# Designing a minibinder for a Myxococcia PilZ domain-containing protein

Target, a PilZ domain-containing protein from Myxococcia (possibly a single domain of it): MPERRKTDPRAIRPEKTDRRCGDRRDSHRLPIEVEVAEGNGPFEKHQGDISIGGMFFEKPLSLPIGASVHLRFTLPGIERTLEVRGEVVEVTNVGGAFTAGTRVRFSDLDVRSELLIARYLDQNRQA

Starting binder: SIERIIDEEARKEPPGVQRYYRRYRGVWVRHIKRFYAKQGGRATDAELRREFREQLLLWGAEYAADMALQ

Predicted complex (target, then binder):
């Protein structure tokens, strides 16, 4: 499932209703535009996705695993802009079947921000 | 367990707050677990309950306002 994002145009693959044995809450993701800043650099916009634990965006940064970045994004429909820190967990420069980009985990998310993200994911779980 | 401690604490709140808590329980559980880890795994039950109540008071009104936007 996670591997489809690289070219999943709309991901409307009808998953039959009963595939439920697996885990599901941590894998829920929605498309989002995110501004990313490295160190003291400017924020730059990229397309990506968000989950409860982190984000992916379509820009492979030249940073080591563990590096910190600033993330700024607005949750559609909730109209709240969040600025949080992420920690680089993977950078993909040459994708083949994968979209090039950077995956980050949220490194110290306060309760307010986490609740807003959870609400956004919950309200838009589907369509 | 941490889940049981904050579930008990949430039951002391009005029904609307309890429903709000249950809807986002995962977020609250993760927060208290992070708080416990930051205290070196040594926070007492009372300290965990206090932290939970303080954060619930601080952000509960904001979440009620967000739900009213629906």
């Amino acid at each position: 499932m996670p591997e489809r994002r690289k070219t999943d145009p709309r991901a409307i693959r009808p998953e039959k209703t009963d595939r439920r044995c697996g885990d599901r809450r941590d894998s829920h993701r929605l498309p989002i535009e995110v501004e990313v800043a490295e160190g003291n650099g400017p924020f730059e916009k990229h397309q990506g996705d968000i989950s409860i634990g982190g984000m992916f965006f379509e820009k492979p940064l030249s940073l080591p695993i563990g590096a910190s970045v600033h993330l700024r994004f607005t949750l559609p429909g909730i109209e709240r802009t969040l600025e949080v820190r992420g920690e680089v967990v993977e950078v993909t420069n040459v994708g083949g079947a994968f979209t090039a980009g950077t995956r980050v985990r949220f490194s110290d998310l306060d309760v307010r921000s986490e609740l807003l993200i959870a609400r956004y994911l919950d309200q838009n779980r589907q369509a | 367990s941490i889940e049981r401690i904050i579930d008990e604490e949430a039951r002391k709140e009005p029904p609307g707050v309890q429903r709000y808590y249950r809807r986002y329980r995962g977020v609250w559980v993760r927060h208290i677990k992070r708080f416990y880890a930051k205290q070196g795994g040594r926070a007492t039950d009372a300290e965990l309950r206090r932290e939970f109540r303080e954060q619930l008071l601080l952000w509960g009104a904001e979440y009620a306002a967000d739900m009213a936007l629906q």

All structures and binding effects described here were inferred by computation, and none was observed in an experiment.

## Helices 2 and 3 of the binder

With D66S, in helix 3, the binder was expected to bind less tightly than the starting design. The mutation replaced a negative charge with a small hydroxyl group. Neither design could be placed reliably on the target, so no particular contact could explain the decline.

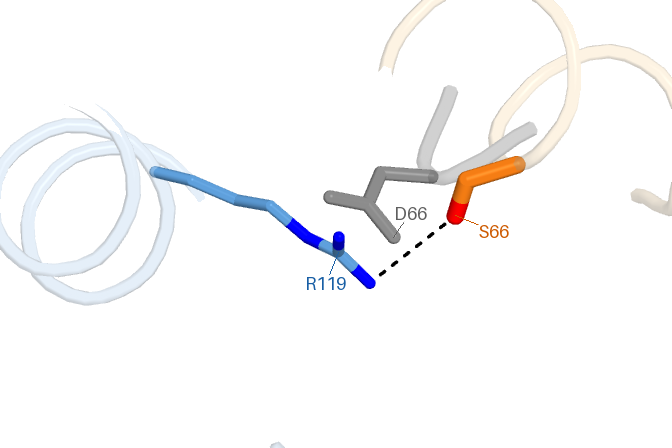
D66S near target R119, with the old binder laid onto the new pose; in close-ups the old side chain is gray, the new one orange and target residues blue. Here and below, any dashes link polar atoms that lie close in one sampled model; some don't hold up in repeat predictions, and the text doesn't count them.

Given W28E, the model expected diminished binding. A large aromatic side chain in helix 2 became a charged one, which would be costly to bury, but the binding mode was uncertain both before and after.

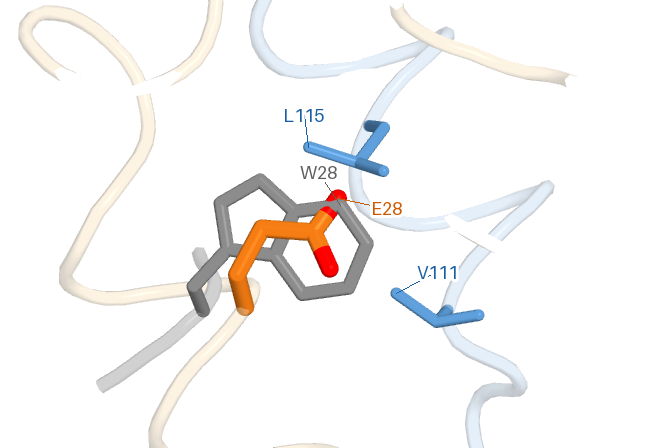
W28E, shown with target V111 and L115.

The W28L variant was also predicted to bind less strongly than the parent, still the starting design, and it too lacked a dependable pose. Since leucine kept the position hydrophobic, the two substitutions suggested that tryptophan's size or flat ring mattered as well.

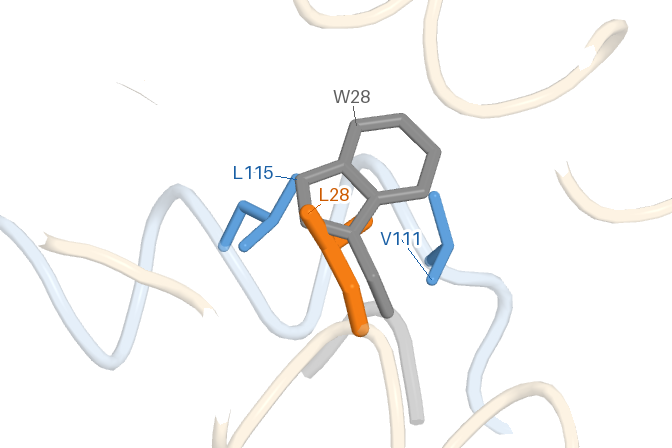
W28L, shown with target V111 and L115.

As a variant of the starting design, W59L was a far stronger predicted binder. A well-defined complex appeared, with L59 in helix 3 resting against V111, R112 and L115 on a target helix. Leucine suits such a patch of aliphatic side chains, which includes the hydrocarbon stem of the arginine, and tryptophan may have been too bulky to let the helices meet. This variant became the parent.

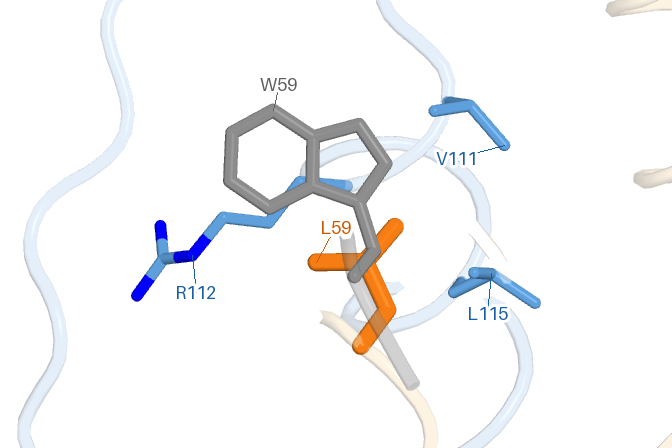
W59L, shown with target V111, R112 and L115.

With Y63G, the binder was expected to bind much less tightly than this new parent. Y63, one turn further along helix 3, had lain against target R119, and without it the model no longer settled on a pose. Glycine offers no side chain to cover an arginine and also tends to destabilize helices, so either effect could have contributed.

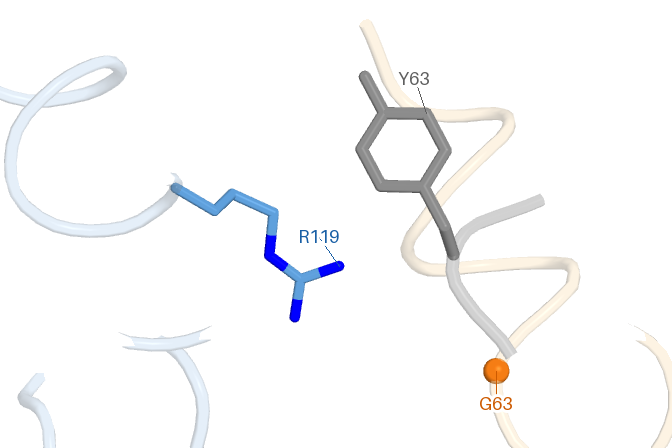
Y63G beside target R119, with the variant laid onto the parent's pose.

## The face of helix 2

Given Y24R, the model expected greatly diminished binding. The binder's Y24 had nestled against target L115, A118 and R119 while hydrogen bonding to D122. With arginine there, the placement of the binder became uncertain. Although arginine could in principle pair with D122, it probably covered the nonpolar surface poorly and brought a positive charge close to R119.

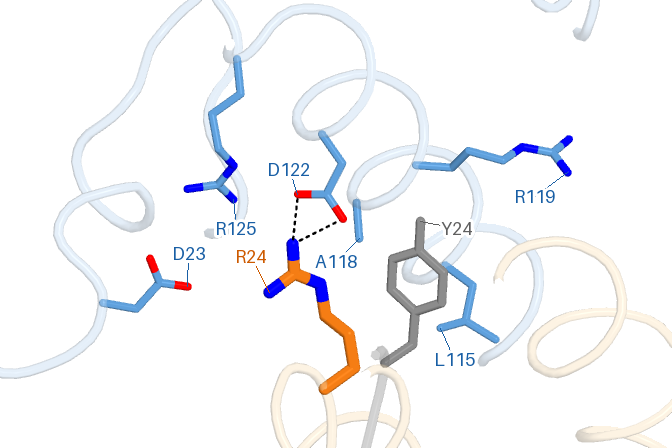
Y24R, shown with target D23, L115, A118, R119, D122 and R125.

The V27I variant was predicted to bind far less strongly than the parent. Isoleucine touched target E114 and L115, just as valine had, but contacts changed across the interface in helix 3. Binder L59 lost target V111, which binder Q55 now touched, and binder Y63 came away from target R119. A single extra carbon in a tight space may have been enough to alter how the whole binder sat.

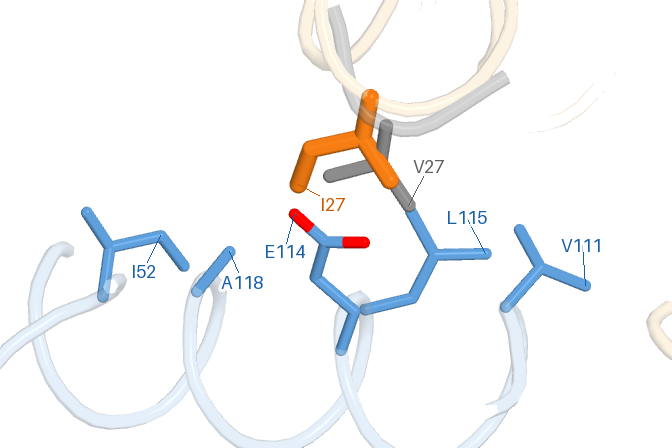
V27I, shown with target I52, V111, E114, L115 and A118.

As a variant of the parent, Y20M was a weaker predicted binder. Y20 had only grazed target L115, and methionine made no consistent contact with the target. Elsewhere, binder Q55 reached target V111 and binder M67 reached L115, but the salt bridge from binder R23 to target D122 disappeared, along with the packing of L59 on V111 and Y63 on R119. The tyrosine may therefore have helped to position its neighbors while contributing little directly.

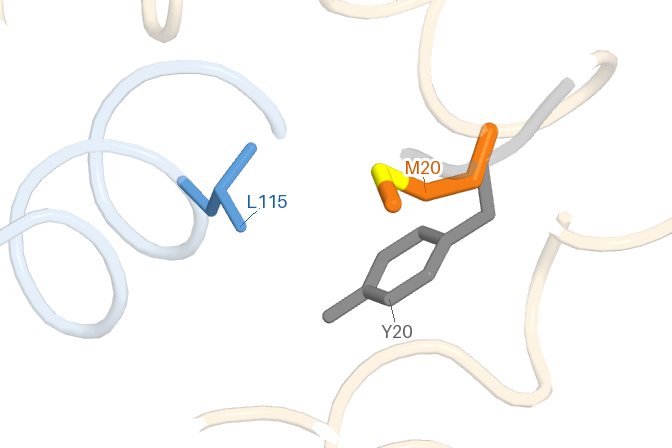
Y20M, shown with target L115.

## Around target L115

With L59M, the binder was expected to bind much less tightly. Methionine retained contact with target R112 and L115 but not with V111. Binder R30 came to lie against target E114, while binder M67 left R119. Together with the original tryptophan, this suggested that hydrophobicity alone was insufficient at position 59, and that leucine's compact, branched end fitted better than a large ring or a flexible chain.

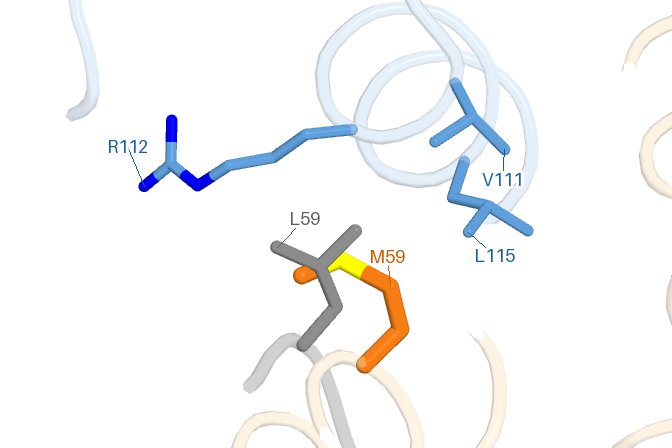
L59M, shown with target V111, R112 and L115.

Given Y20Q, the model expected sharply diminished binding. In place of tyrosine's light touch on target L115, glutamine formed a hydrogen bond to R119. The binder shifted on the target, however, and Q55 displaced L59 as a partner for target V111. As with methionine, removing the ring seemed to disturb packing some distance away, and the new hydrogen bond evidently did not compensate.

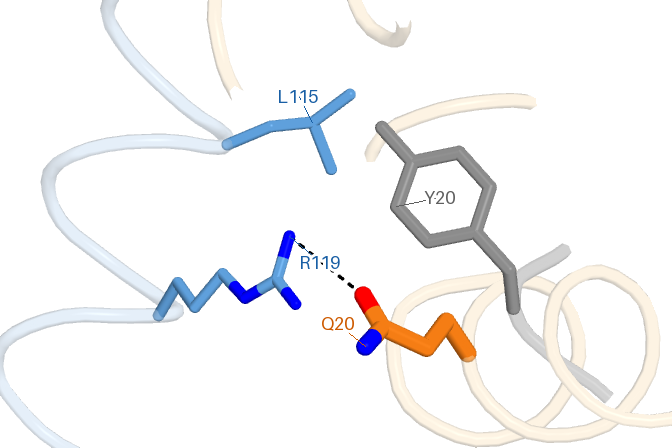
Y20Q, shown with target L115 and R119.

The V27Y variant was predicted to bind far less strongly than the parent. Where valine had fitted against target E114 and L115, the much larger tyrosine left the complex without a reliable arrangement. Both enlargements at this position thus pointed to a site with little spare room.

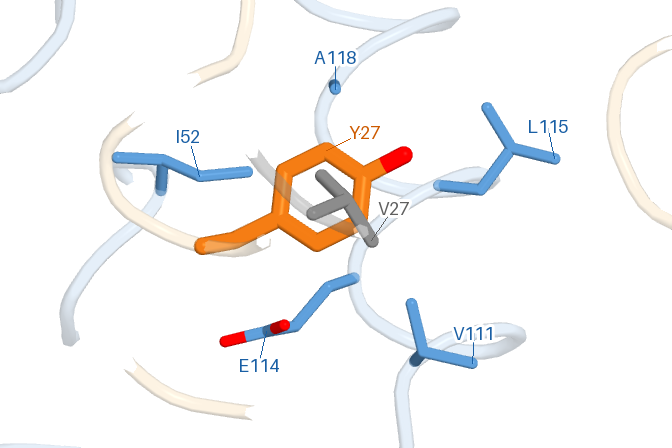
V27Y, shown with target I52, V111, E114, L115 and A118.

## The acidic side of helix 3

As a variant of the parent, E62V was a much weaker predicted binder. The glutamate had formed salt bridges with target R80, on a strand, and R112, on the helix. With valine, no trustworthy pose remained. A short nonpolar side chain cannot balance those positive charges, and valine's lower preference for helices may have added to the cost.

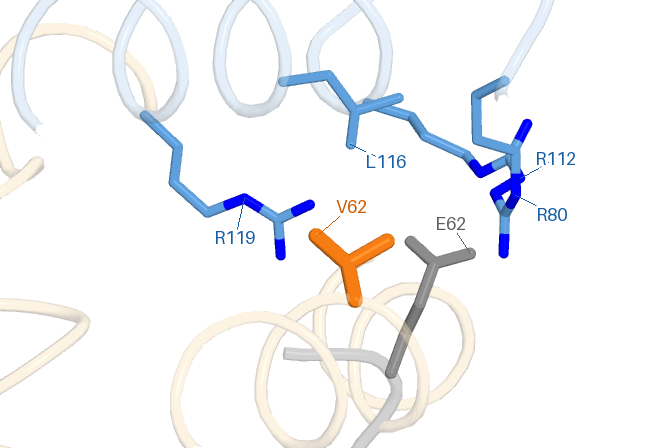
E62V, shown with target R80, R112, L116 and R119.

With D66Y, the binder was expected to bind much less tightly. In the parent, D66 paired with target R80 and R119 and also lay against the latter. The tyrosine variant could not be positioned with confidence. An aromatic ring can stack on arginine, but the decline here, like the earlier one with serine, suggested that this site called for a negative charge.

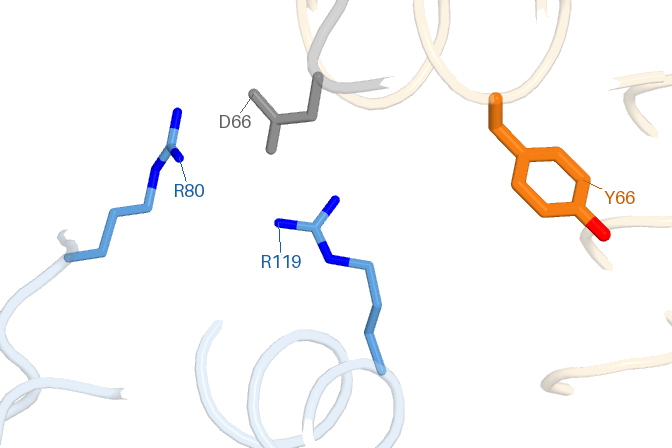
D66Y beside target R80 and R119, with the variant laid onto the parent's pose.

## Helix 2 along the target helix

Given Y24W, the model expected greatly diminished binding. Tryptophan still covered target L115, A118 and R119, and it touched D122 without forming tyrosine's hydrogen bond. Meanwhile, binder L59 lost contact with target L115, and binder Y63 with R119. The larger ring may have held its own site at the expense of the packing of helix 3.

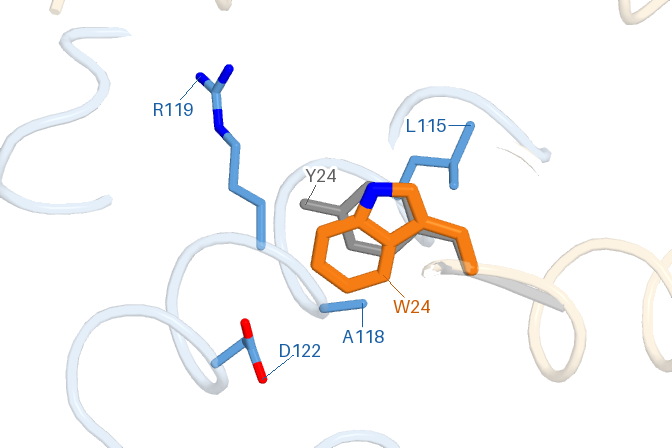
Y24W among target L115, A118, R119 and D122, with the old binder laid onto the new pose.

The R34L variant was predicted to bind far less strongly than the parent. Binder R34 had formed a salt bridge with target E114 and a hydrogen bond to the backbone of L109, in the loop preceding the target helix. Leucine made no lasting contact with the target, presumably because it lacked the reach, charge and hydrogen bond donors that this polar site required.

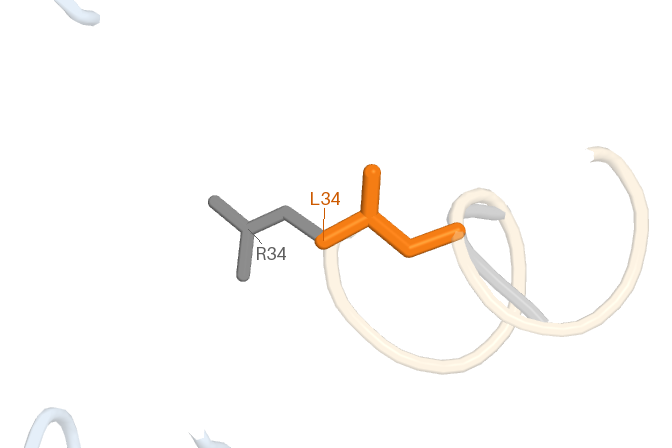
R34L, with the old binder laid onto the new pose and no target residue near enough to be drawn.

As a variant of the parent, Y24F was a stronger predicted binder. Phenylalanine preserved the packing against target L115, A118 and R119 and gave up the hydrogen bond to D122. Set beside arginine and tryptophan, it suggested that a single aromatic ring was what this site needed. The contacts did not explain the gain, although the hydroxyl's bond may not have repaid the cost of removing it from water. The mutation was carried forward.

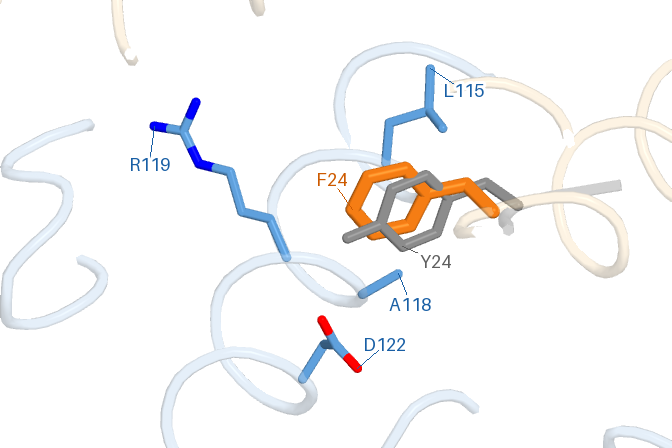
Y24F, shown with target L115, A118, R119 and D122.

## The assembled interface

The best design overall was Y24F+W59L. It had a confidently modelled interface and was predicted to bind far more strongly than the starting design.

Final binder: SIERIIDEEARKEPPGVQRYYRRFRGVWVRHIKRFYAKQGGRATDAELRREFREQLLLLGAEYAADMALQ

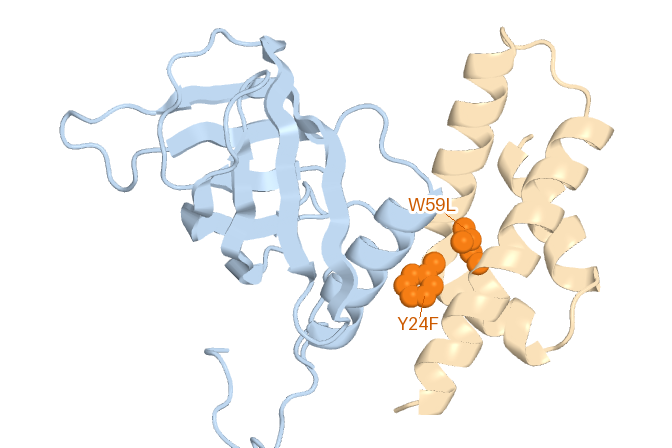
The whole final complex, with the target in pale blue, the binder in pale orange and the side chains that differ from the start as orange spheres.

## What this target wants from a binder

The predictions favored a closely fitted nonpolar core around target V111, L115 and A118. On the binder, that meant leucine at 59, a small valine at 27 and a single aromatic ring at 24, preferably phenylalanine. Tryptophan was preferred at 28, where it covered target V111 and L115 in the final model, alongside H31 on V111. Binder Y63 and M67 lay against target R119, and tyrosine was favored at 20 despite its marginal contact.

Around this core, the predictions favored complementary charges. Acidic E62 and D66 on binder helix 3 faced the target's arginines, with E62 pairing with R112 and D66 with R80 and R119 in the final model. Basic residues on helix 2 met the target's acids: R23 with D122, R30 and R34 with E114, and K38 with D108. Of these charged positions, only 34, 62 and 66 were tested by mutation, and H31 and M67 were also left untested.

The predictions disfavored extra bulk at binder positions 24 and 27, arginine at 24, tryptophan or methionine at 59, removal of the rings at 20, 28 or 63, and neutral replacements at 34, 62 or 66. They gave little reward for a new hydrogen bond or a preserved local contact when packing elsewhere was lost, and favored side chains that let both binder helices sit against the target together.